A lone tryptophan, set in a loop, marks one side of the binding site on this target, a YkgJ family cysteine cluster protein from a Candidatus Bathyarchaeota archaeon. The binder is a helical miniprotein of 67 residues. All structures and binding effects here are computed, not measured.

Target sequence: MGSFTLTGFKFFYPENIKWTCKRCSNCCRDMEVRSRHILLLPGEASRIAKISNMPKNKFSRKSEEGLYRYEILKVEGNCLFLMGHRCSIYDHRPLVCQFYPFTLESNGEALIISLGDPDCPGIGSGPKLMGGYFKVLASAALRFLRD

Starting binder: VDEEKLSRREAELYDRFLEWLDDNFPPQDFGVLTDEDFEEMFREYRRSSRREVYRYVRRRIERRKAQ

The predicted pose of the binder on its target:
Amino acid sequence: MGSFTLTGFKFFYPENIKWTCKRCSNCCRDMEVRSRHILLLPGEASRIAKISNMPKNKFSRKSEEGLYRYEILKVEGNCLFLMGHRCSIYDHRPLVCQFYPFTLESNGEALIISLGDPDCPGIGSGPKLMGGYFKVLASAALRFLRD
Amino acid sequence: VDEEKLSRREAELYDRFLEWLDDNFPPQDFGVLTDEDFEEMFREYRRSSRREVYRYVRRRIERRKAQ
């Protein structure tokens, strides 16, 4: 595993992973082998409510998993915001969607970026992801965690 | 701590640079970049206007995607 420190937080990330987005929309839907759960931090739910002009209960339900407080609703296994093969809130994608296919978790001492969906079609394709890629994701996460 | 050879001022500026990248480009665009690319982009960030840096980063990303 690689590591870096950003704003006083230690991160670990997987090395030697090739990945590119195939734009398959699997990050927005349930698959045969797993259900997709798009979790939202309170600030994310508020932001989405504002940009979509919808109250939180119209696009999410309460869900308490770690720091997350909401989960986006699904229609027939698809994220409510999936329209065709495109996310209608793409410019405001939740952190868990920005990280996909990776996940971020805390072990109490460090933050661990790991491959959460090894079945993403983009895994094994494209360039090897370098530390800078994960640093940008980590920066995005810290902006929410510091608040 | 080992990005840790940056001075405190440089580390703070690097954090702002990463935030700026996140604000201006989708994260998937960074998958094609090498760590050397990030070093060069940070160097440009320190010496140029935000408009100039945006064009530099965008051109770098497009060049890498064409390879």
């Amino acid at each position: 595993m690689g590591s870096f420190t950003l704003t006083g937080f230690k991160f670990f990330y997987p090395e030697n992973i090739k990945w590119t987005c195939k734009r398959c929309s699997n990050c927005c839907r349930d698959m045969e082998v797993r259900s997709r759960h798009i979790l939202l931090l309170p600030g994310e739910a508020s932001r989405i409510a504002k940009i979509s002009n919808m109250p939180k209960n119209k696009f999410s339900r309460k869900s308490e998993e770690g720091l997350y407080r909401y989960e986006i609703l699904k229609v027939e296994g698809n994220c409510l915001f999936l329209m065709g093969h495109r996310c209608s809130i793409y410019d405001h994608r939740p952190l868990v969607c920005q990280f996909y296919p990776f996940t971020l978790e805390s072990n109490g001492e460090a933050l661990i970026i790991s491959l959460g969906d090894p079945d993403c079609p983009g895994i094994g394709s494209g360039p090897k992801l370098m530390g800078g890629y994960f640093k940008v994701l980590a920066s995005a996460a810290l902006r929410f965690l510091r608040d | 701590v080992d990005e840790e050879k940056l001075s405190r001022r440089e580390a703070e500026l690097y954090d702002r640079f990463l935030e700026w990248l996140d604000d201006n480009f989708p994260p998937q665009d960074f998958g094609v970049l090498t760590d050397e690319d990030f070093e060069e982009m940070f160097r440009e960030y320190r010496r140029s206007s935000r408009r100039e840096v945006y064009r530099y980063v965008r051109r770098r990303i497009e060049r890498r995607k064409a390879q």

Each round changes the template, meaning the best binder so far, and is compared against it.

## Round 1: position 27

Changing proline 27 to valine gives a variant predicted to associate with the target far more readily. In the binder's second helix, proline rests against target Gln98, whereas valine meets target Tyr133, Val136 and Leu137. A small branched hydrocarbon probably suits this hydrophobic patch. The variant becomes the template.

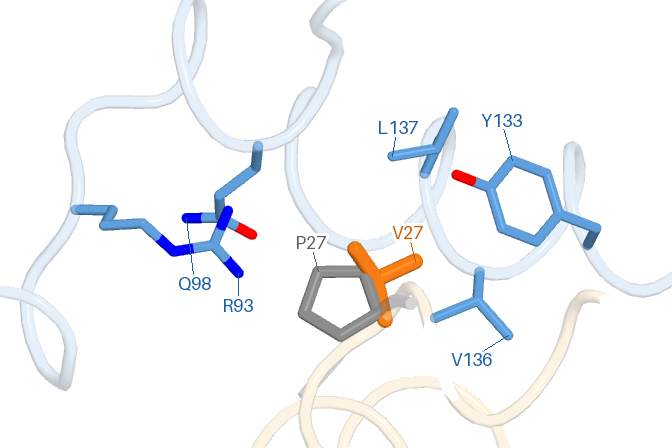
Proline 27 to valine near target Gln98, Tyr133, Val136 and Leu137, with the old side chain gray, the new one orange and target residues blue. Only one of the repeated predictions is pictured each time, with dashes for its possible hydrogen bonds; some don't hold up in repeat predictions, and the text doesn't count them.

## Round 2: positions 2 and 18

With aspartate 2 to glutamate and leucine 18 to arginine, the modelled grip is far weaker. No reliable pose emerges. Binder Asp2 only grazes target Lys135, but Leu18, in the first helix, nestles against target Leu6, Lys135 and Ser139. A positive charge there, beside a lysine, is the likelier problem. Neither change is kept.

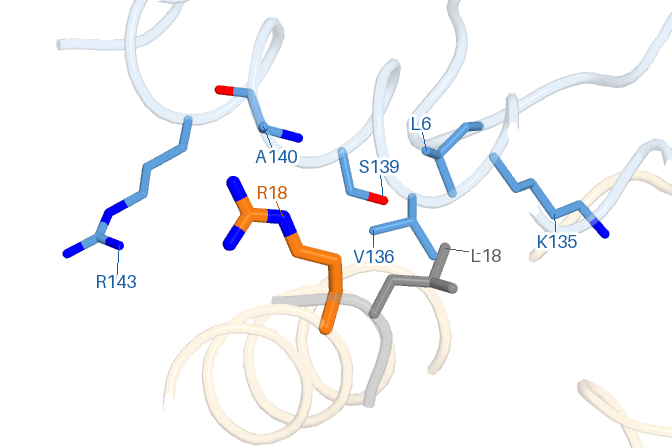
Leucine 18 to arginine, with target Leu6, Lys135 and Ser139.

## Round 3: positions 3 and 31

Glutamate 3 to tyrosine with glycine 31 to phenylalanine is predicted to reduce affinity sharply. Binder Glu3 hydrogen-bonds to the target backbone at Leu6 and Thr7, and Gly31 skims target Pro127 to Leu129 and Tyr133. Lost bonds or crowding could be responsible, but the variant has no dependable pose to inspect. The template stands.

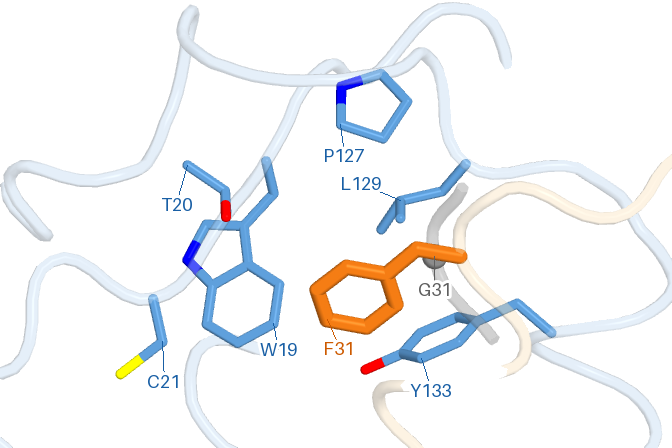
Glycine 31 to phenylalanine, with target Trp19, Pro127, Leu129 and Tyr133.

## Round 4: positions 26 and 28

Proline 26 to tyrosine with glutamine 28 to glutamate reads as a predicted gain in affinity. The loop proline hardly reaches target Tyr90, while tyrosine lies against Tyr90 and Asp91 and hydrogen-bonds to the latter. Binder Glu28 keeps glutamine's contact with target Trp19, and adds salt bridges to target Arg23 and Arg93 and a hydrogen bond to Tyr90. Either change could help, and both enter the template.

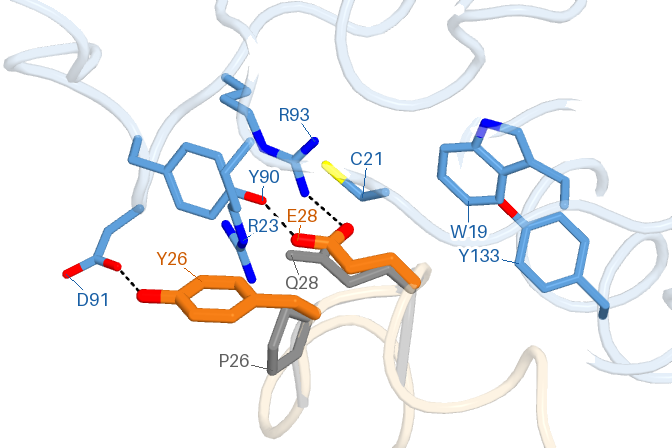
Proline 26 to tyrosine and glutamine 28 to glutamate, with target Trp19, Arg23, Tyr90, Asp91 and Arg93.

## Round 5: positions 19 and 23

The variant carrying glutamate 19 to methionine and aspartate 23 to glutamate is expected to associate less readily. In the first helix, Glu19 forms a salt bridge with target Arg146 and contacts Arg143, while methionine just brushes target Ser139. Binder Glu23 touches target Arg143 without the salt bridge that aspartate makes. Losing both charge pairs may explain the drop, though contacts near the binder's N-terminus are also lost. The pair is dropped.

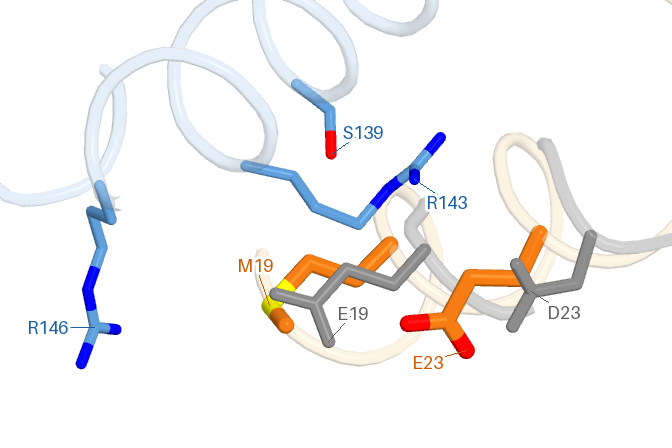
Glutamate 19 to methionine and aspartate 23 to glutamate, with target Ser139, Arg143 and Arg146.

## Round 6: positions 26 and 27

With tyrosine 26 to histidine and valine 27 to proline, the binder is predicted to hold the target less well. Histidine preserves tyrosine's contacts with target Tyr90 and Asp91. Proline touches target Gln98 and Leu137 but gives up Tyr133 and Val136, which, together with round 1, points to the loss of valine as the cause. The template keeps Tyr26 and Val27.

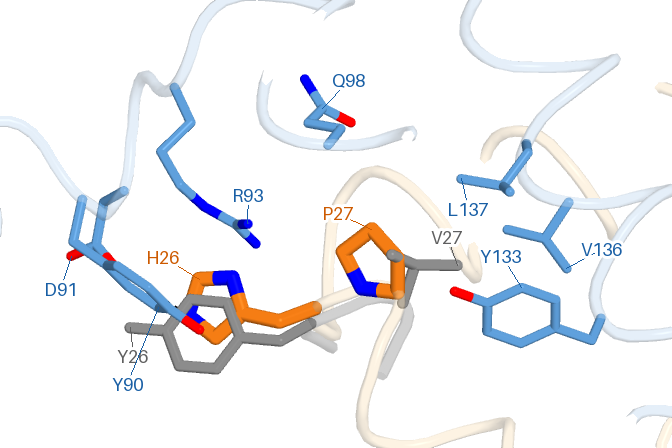
Tyrosine 26 to histidine and valine 27 to proline, with target Tyr90, Asp91, Gln98, Tyr133, Val136 and Leu137.

## Round 7: positions 19 and 28

Glutamate 19 to aspartate with glutamate 28 to glycine is strongly affinity-reducing in the model. The variant finds no convincing pose. The shorter aspartate may fall short of target Arg146, and glycine has no side chain to offer target Trp19, Tyr90 or the nearby arginines. Glycine also tends to loosen a helix. Both glutamates stay.

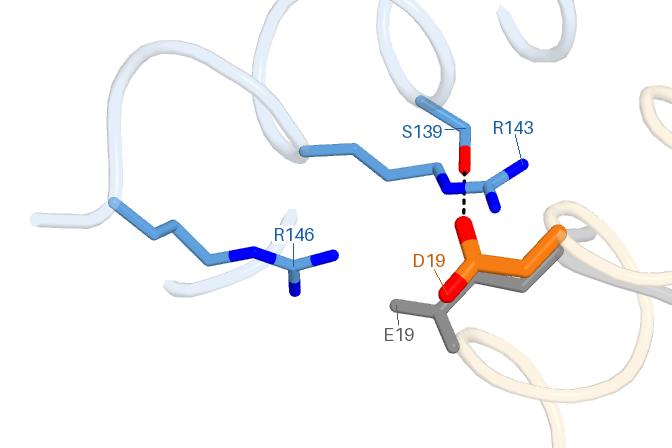
Glutamate 19 to aspartate, with target Ser139, Arg143 and Arg146.

## Round 8: positions 15 and 22

Aspartate 15 to methionine with aspartate 22 to methionine probably makes no real difference to computed affinity. Binder Met15 extends a contact with target Thr7 to Leu6, Ser139 and Leu142. Met22 trades a salt bridge with target Arg143 for packing against Gln98, Val136 and Ala140. The added packing may merely offset what is lost, and the template is unchanged.

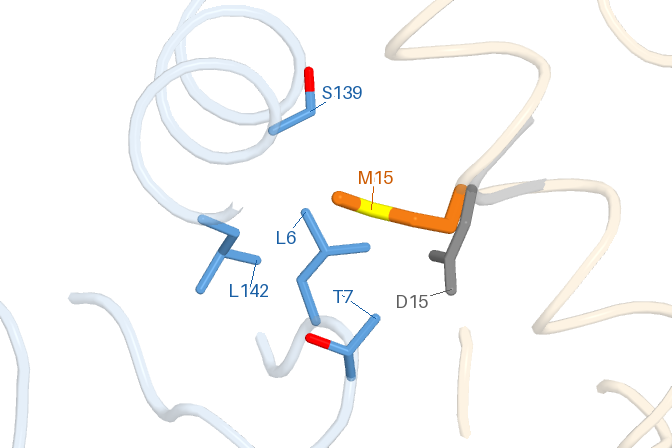
Aspartate 15 to methionine, with target Leu6, Thr7, Ser139 and Leu142.

## Round 9: positions 22 and 38

Aspartate 22 to histidine with phenylalanine 38 to tryptophan yields a variant predicted to associate more readily. Histidine gives up the salt bridge to target Arg143 but hydrogen-bonds to Gln98 and sits against Val136 and Ala140. In the third helix, phenylalanine touches only target Gly132, while the broader tryptophan also covers Tyr133 and Val136. Both plausibly bury more of the hydrophobic patch, though their shares cannot be separated. Both join the template.

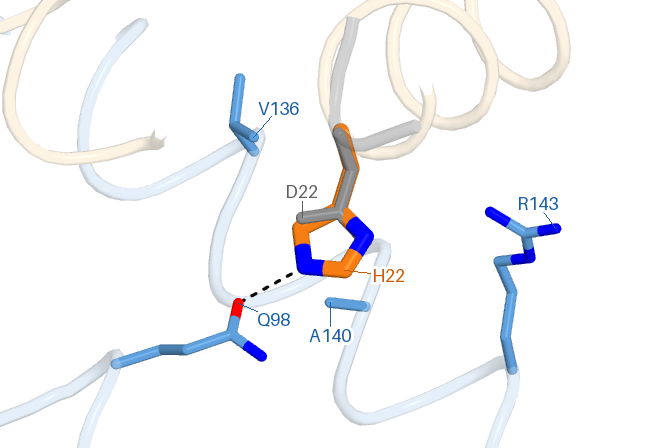
Aspartate 22 to histidine, with target Gln98, Val136, Ala140 and Arg143.

## Round 10: positions 28 and 30

With glutamate 28 to leucine and phenylalanine 30 to glutamate, the expected grip is much poorer. No trustworthy pose is found. Leucine cannot reproduce glutamate's polar bonds to target Tyr90 and Arg93, and Glu30 puts a charge where a ring lies against target Val136. Either mismatch could be enough, and neither change is retained.

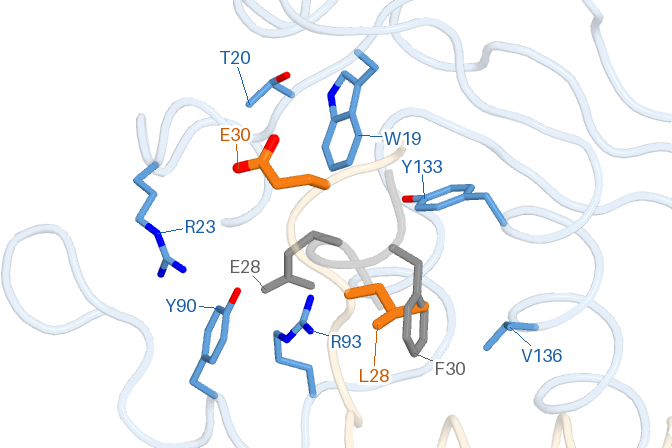
Glutamate 28 to leucine and phenylalanine 30 to glutamate, laid onto the template's pose beside target Trp19, Tyr90, Arg93 and Val136.

## Round 11: position 28

Glutamate 28 to glutamine is predicted to be affinity-neutral. Glutamine still rests on target Trp19 and bonds to Tyr90, and a hydrogen bond replaces the salt bridge to Arg93. Reach and hydrogen bonding seem to matter more than charge, which hints that the gain in round 4 owes more to position 26. Glu28 stays.

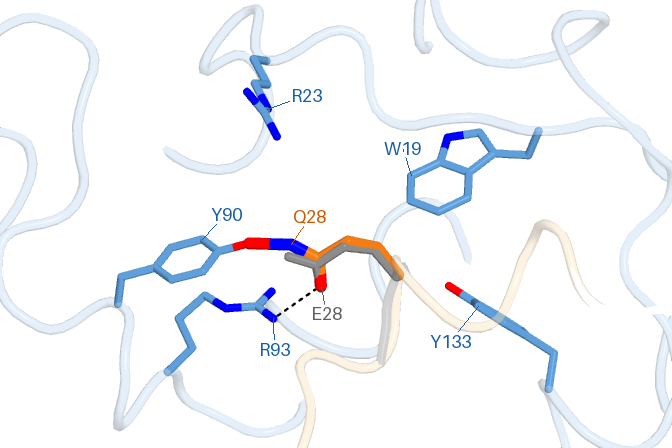
Glutamate 28 to glutamine, with target Trp19, Tyr90 and Arg93.

## Round 12: position 35

Aspartate 35 to alanine probably leaves modelled affinity where it is. In the third helix, aspartate leans on target Met130, which alanine scarcely reaches. That contact appears dispensable, or is made up for as binder Trp38 picks up target Met130. The template keeps aspartate.

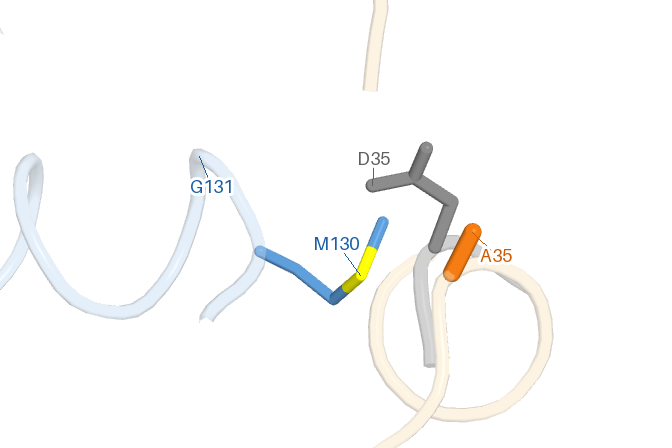
Aspartate 35 to alanine, with target Met130 and Gly131.

## Round 13: positions 28 and 31

The variant with glutamate 28 to aspartate and glycine 31 to phenylalanine is computed to associate less readily. Aspartate keeps the bonds to target Tyr90 and Arg93 but loses Trp19. Phenylalanine now presses against target Trp19, Leu129 and Tyr133, while binder Glu19 loses its bonds to target Arg143 and Arg146. The bulky ring may be nudging the binder out of place, although the shorter acid could also be responsible. Neither is adopted.

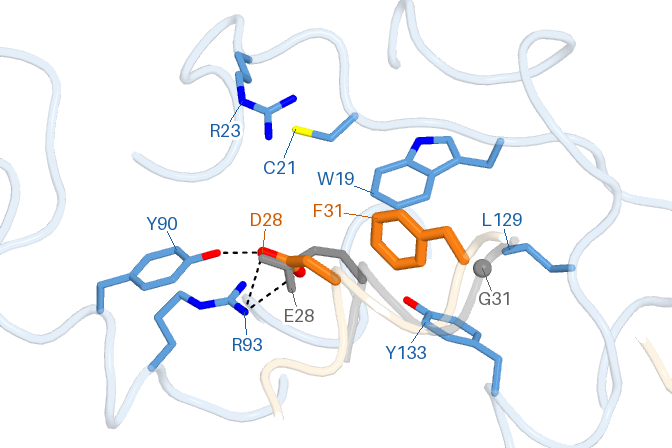
Glutamate 28 to aspartate and glycine 31 to phenylalanine, with target Trp19, Tyr90, Arg93, Leu129 and Tyr133.

## Round 14: position 1

With valine 1 to isoleucine, the predicted grip is about the same. Both residues hydrogen-bond to target Lys135 through the binder's backbone, so the side chain probably matters little. Valine remains.

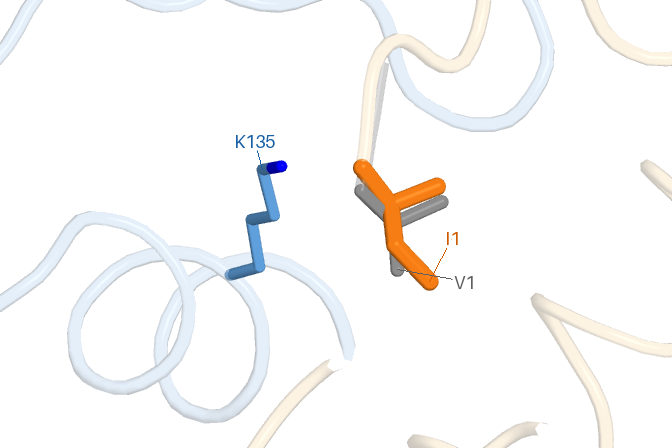
Valine 1 to isoleucine, with target Lys135.

## Round 15: positions 19 and 31

Glutamate 19 to leucine with glycine 31 to alanine comes out affinity-neutral in the model. Leucine loses the salt bridge to target Arg146 but packs against Ser139 and Arg143. Alanine fits against target Trp19 and Tyr133, adding packing that glycine lacks. The salt bridge thus seems replaceable, at least in this combination. The template stands.

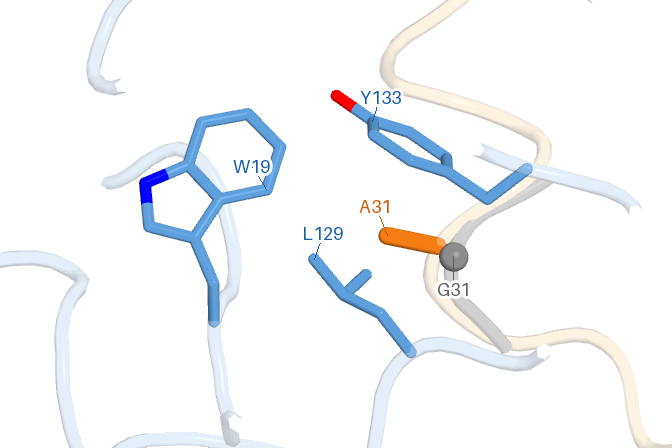
Glycine 31 to alanine, with target Trp19, Leu129 and Tyr133.

## Round 16: positions 15 and 26

Aspartate 15 to asparagine with tyrosine 26 to aspartate reads as no real shift in predicted affinity. Asparagine keeps target Thr7 and adds a hydrogen bond to Ser139. Binder Asp26 lets go of target Asp91 but hydrogen-bonds to Tyr90 and pairs with Arg93. An aromatic ring is apparently only one way to engage this loop. Neither change is carried forward.

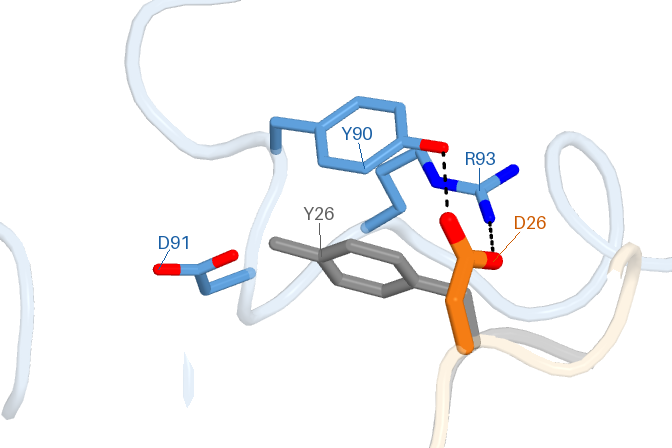
Tyrosine 26 to aspartate, with target Tyr90, Asp91 and Arg93.

## Round 17: position 15

Aspartate 15 to serine gives a variant expected to associate as readily as the template. Aspartate sits against target Thr7, while serine only grazes Thr7 and Ser139. Methionine and asparagine also appear here in neutral variants, so this position seems to contribute little. Asp15 stays.

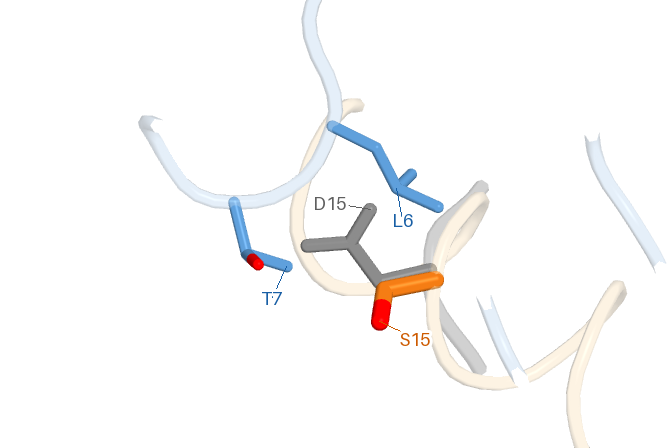
Aspartate 15 to serine, with target Leu6 and Thr7.

## Round 18: positions 27 and 35

With valine 27 to tryptophan and aspartate 35 to valine, the modelled grip is far worse. Tryptophan keeps target Tyr133 and Leu137, reaches Arg93 and hydrogen-bonds to the Gln98 backbone, but loses Val136. Binder Val35 hardly meets target Met130, much like the tolerated alanine. The contacts alone do not explain so large a drop, though an oversized residue at 27 is the likelier cause. Both changes are discarded.

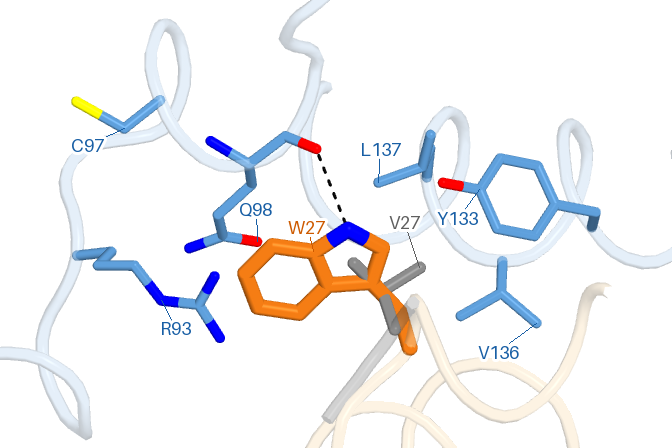
Valine 27 to tryptophan, with target Arg93, Gln98, Tyr133, Val136 and Leu137.

## The resulting design

The best design is the template from round 9, predicted to bind far better than the start and with a confidently modelled interface. It carries aspartate 22 to histidine, proline 26 to tyrosine, proline 27 to valine, glutamine 28 to glutamate and phenylalanine 38 to tryptophan.

Final binder: VDEEKLSRREAELYDRFLEWLHDNFYVEDFGVLTDEDWEEMFREYRRSSRREVYRYVRRRIERRKAQ

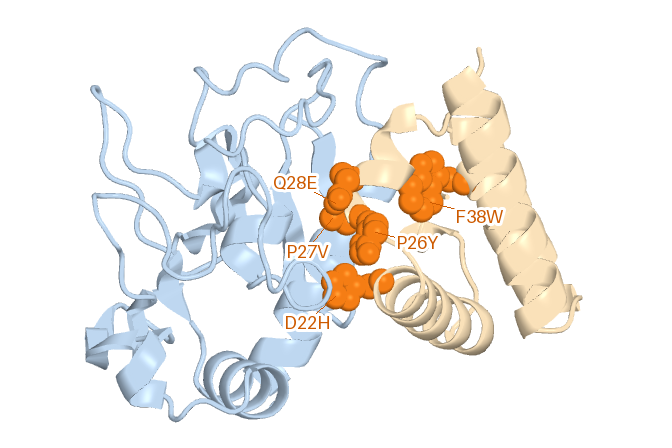
The whole final complex, with the target pale blue, the binder pale orange and the side chains that differ from the start as orange spheres.

## What the target wants

The predictions favor close hydrophobic packing on the target helix bearing Tyr133, Val136 and Leu137. The clearest preference is valine at binder position 27, where proline fares worse and tryptophan probably does too. Binder Leu18, Phe30 and Trp38 cover the same helix, and His22 combines packing with a hydrogen bond to target Gln98.

Around that core, the predictions favor polar partners. Binder position 28 suits glutamate or glutamine, long enough to lie on target Trp19 while bonding to Tyr90 and Arg93. Position 26 appears to want a side chain that hydrogen-bonds to the neighboring target loop, such as tyrosine or aspartate. Binder Asp23 and Glu19 pair with target Arg143 and Arg146, though leucine at 19 is tolerated alongside Ala31. Positions 1, 15 and 35 look comparatively forgiving.

The predictions argue against charge at binder positions 18 and 30, a bulky ring at 31, a short or nonpolar residue at 28, and giving up the salt bridges at 19 and 23 together. These warnings come from paired changes, so each is less certain than the preference for Val27.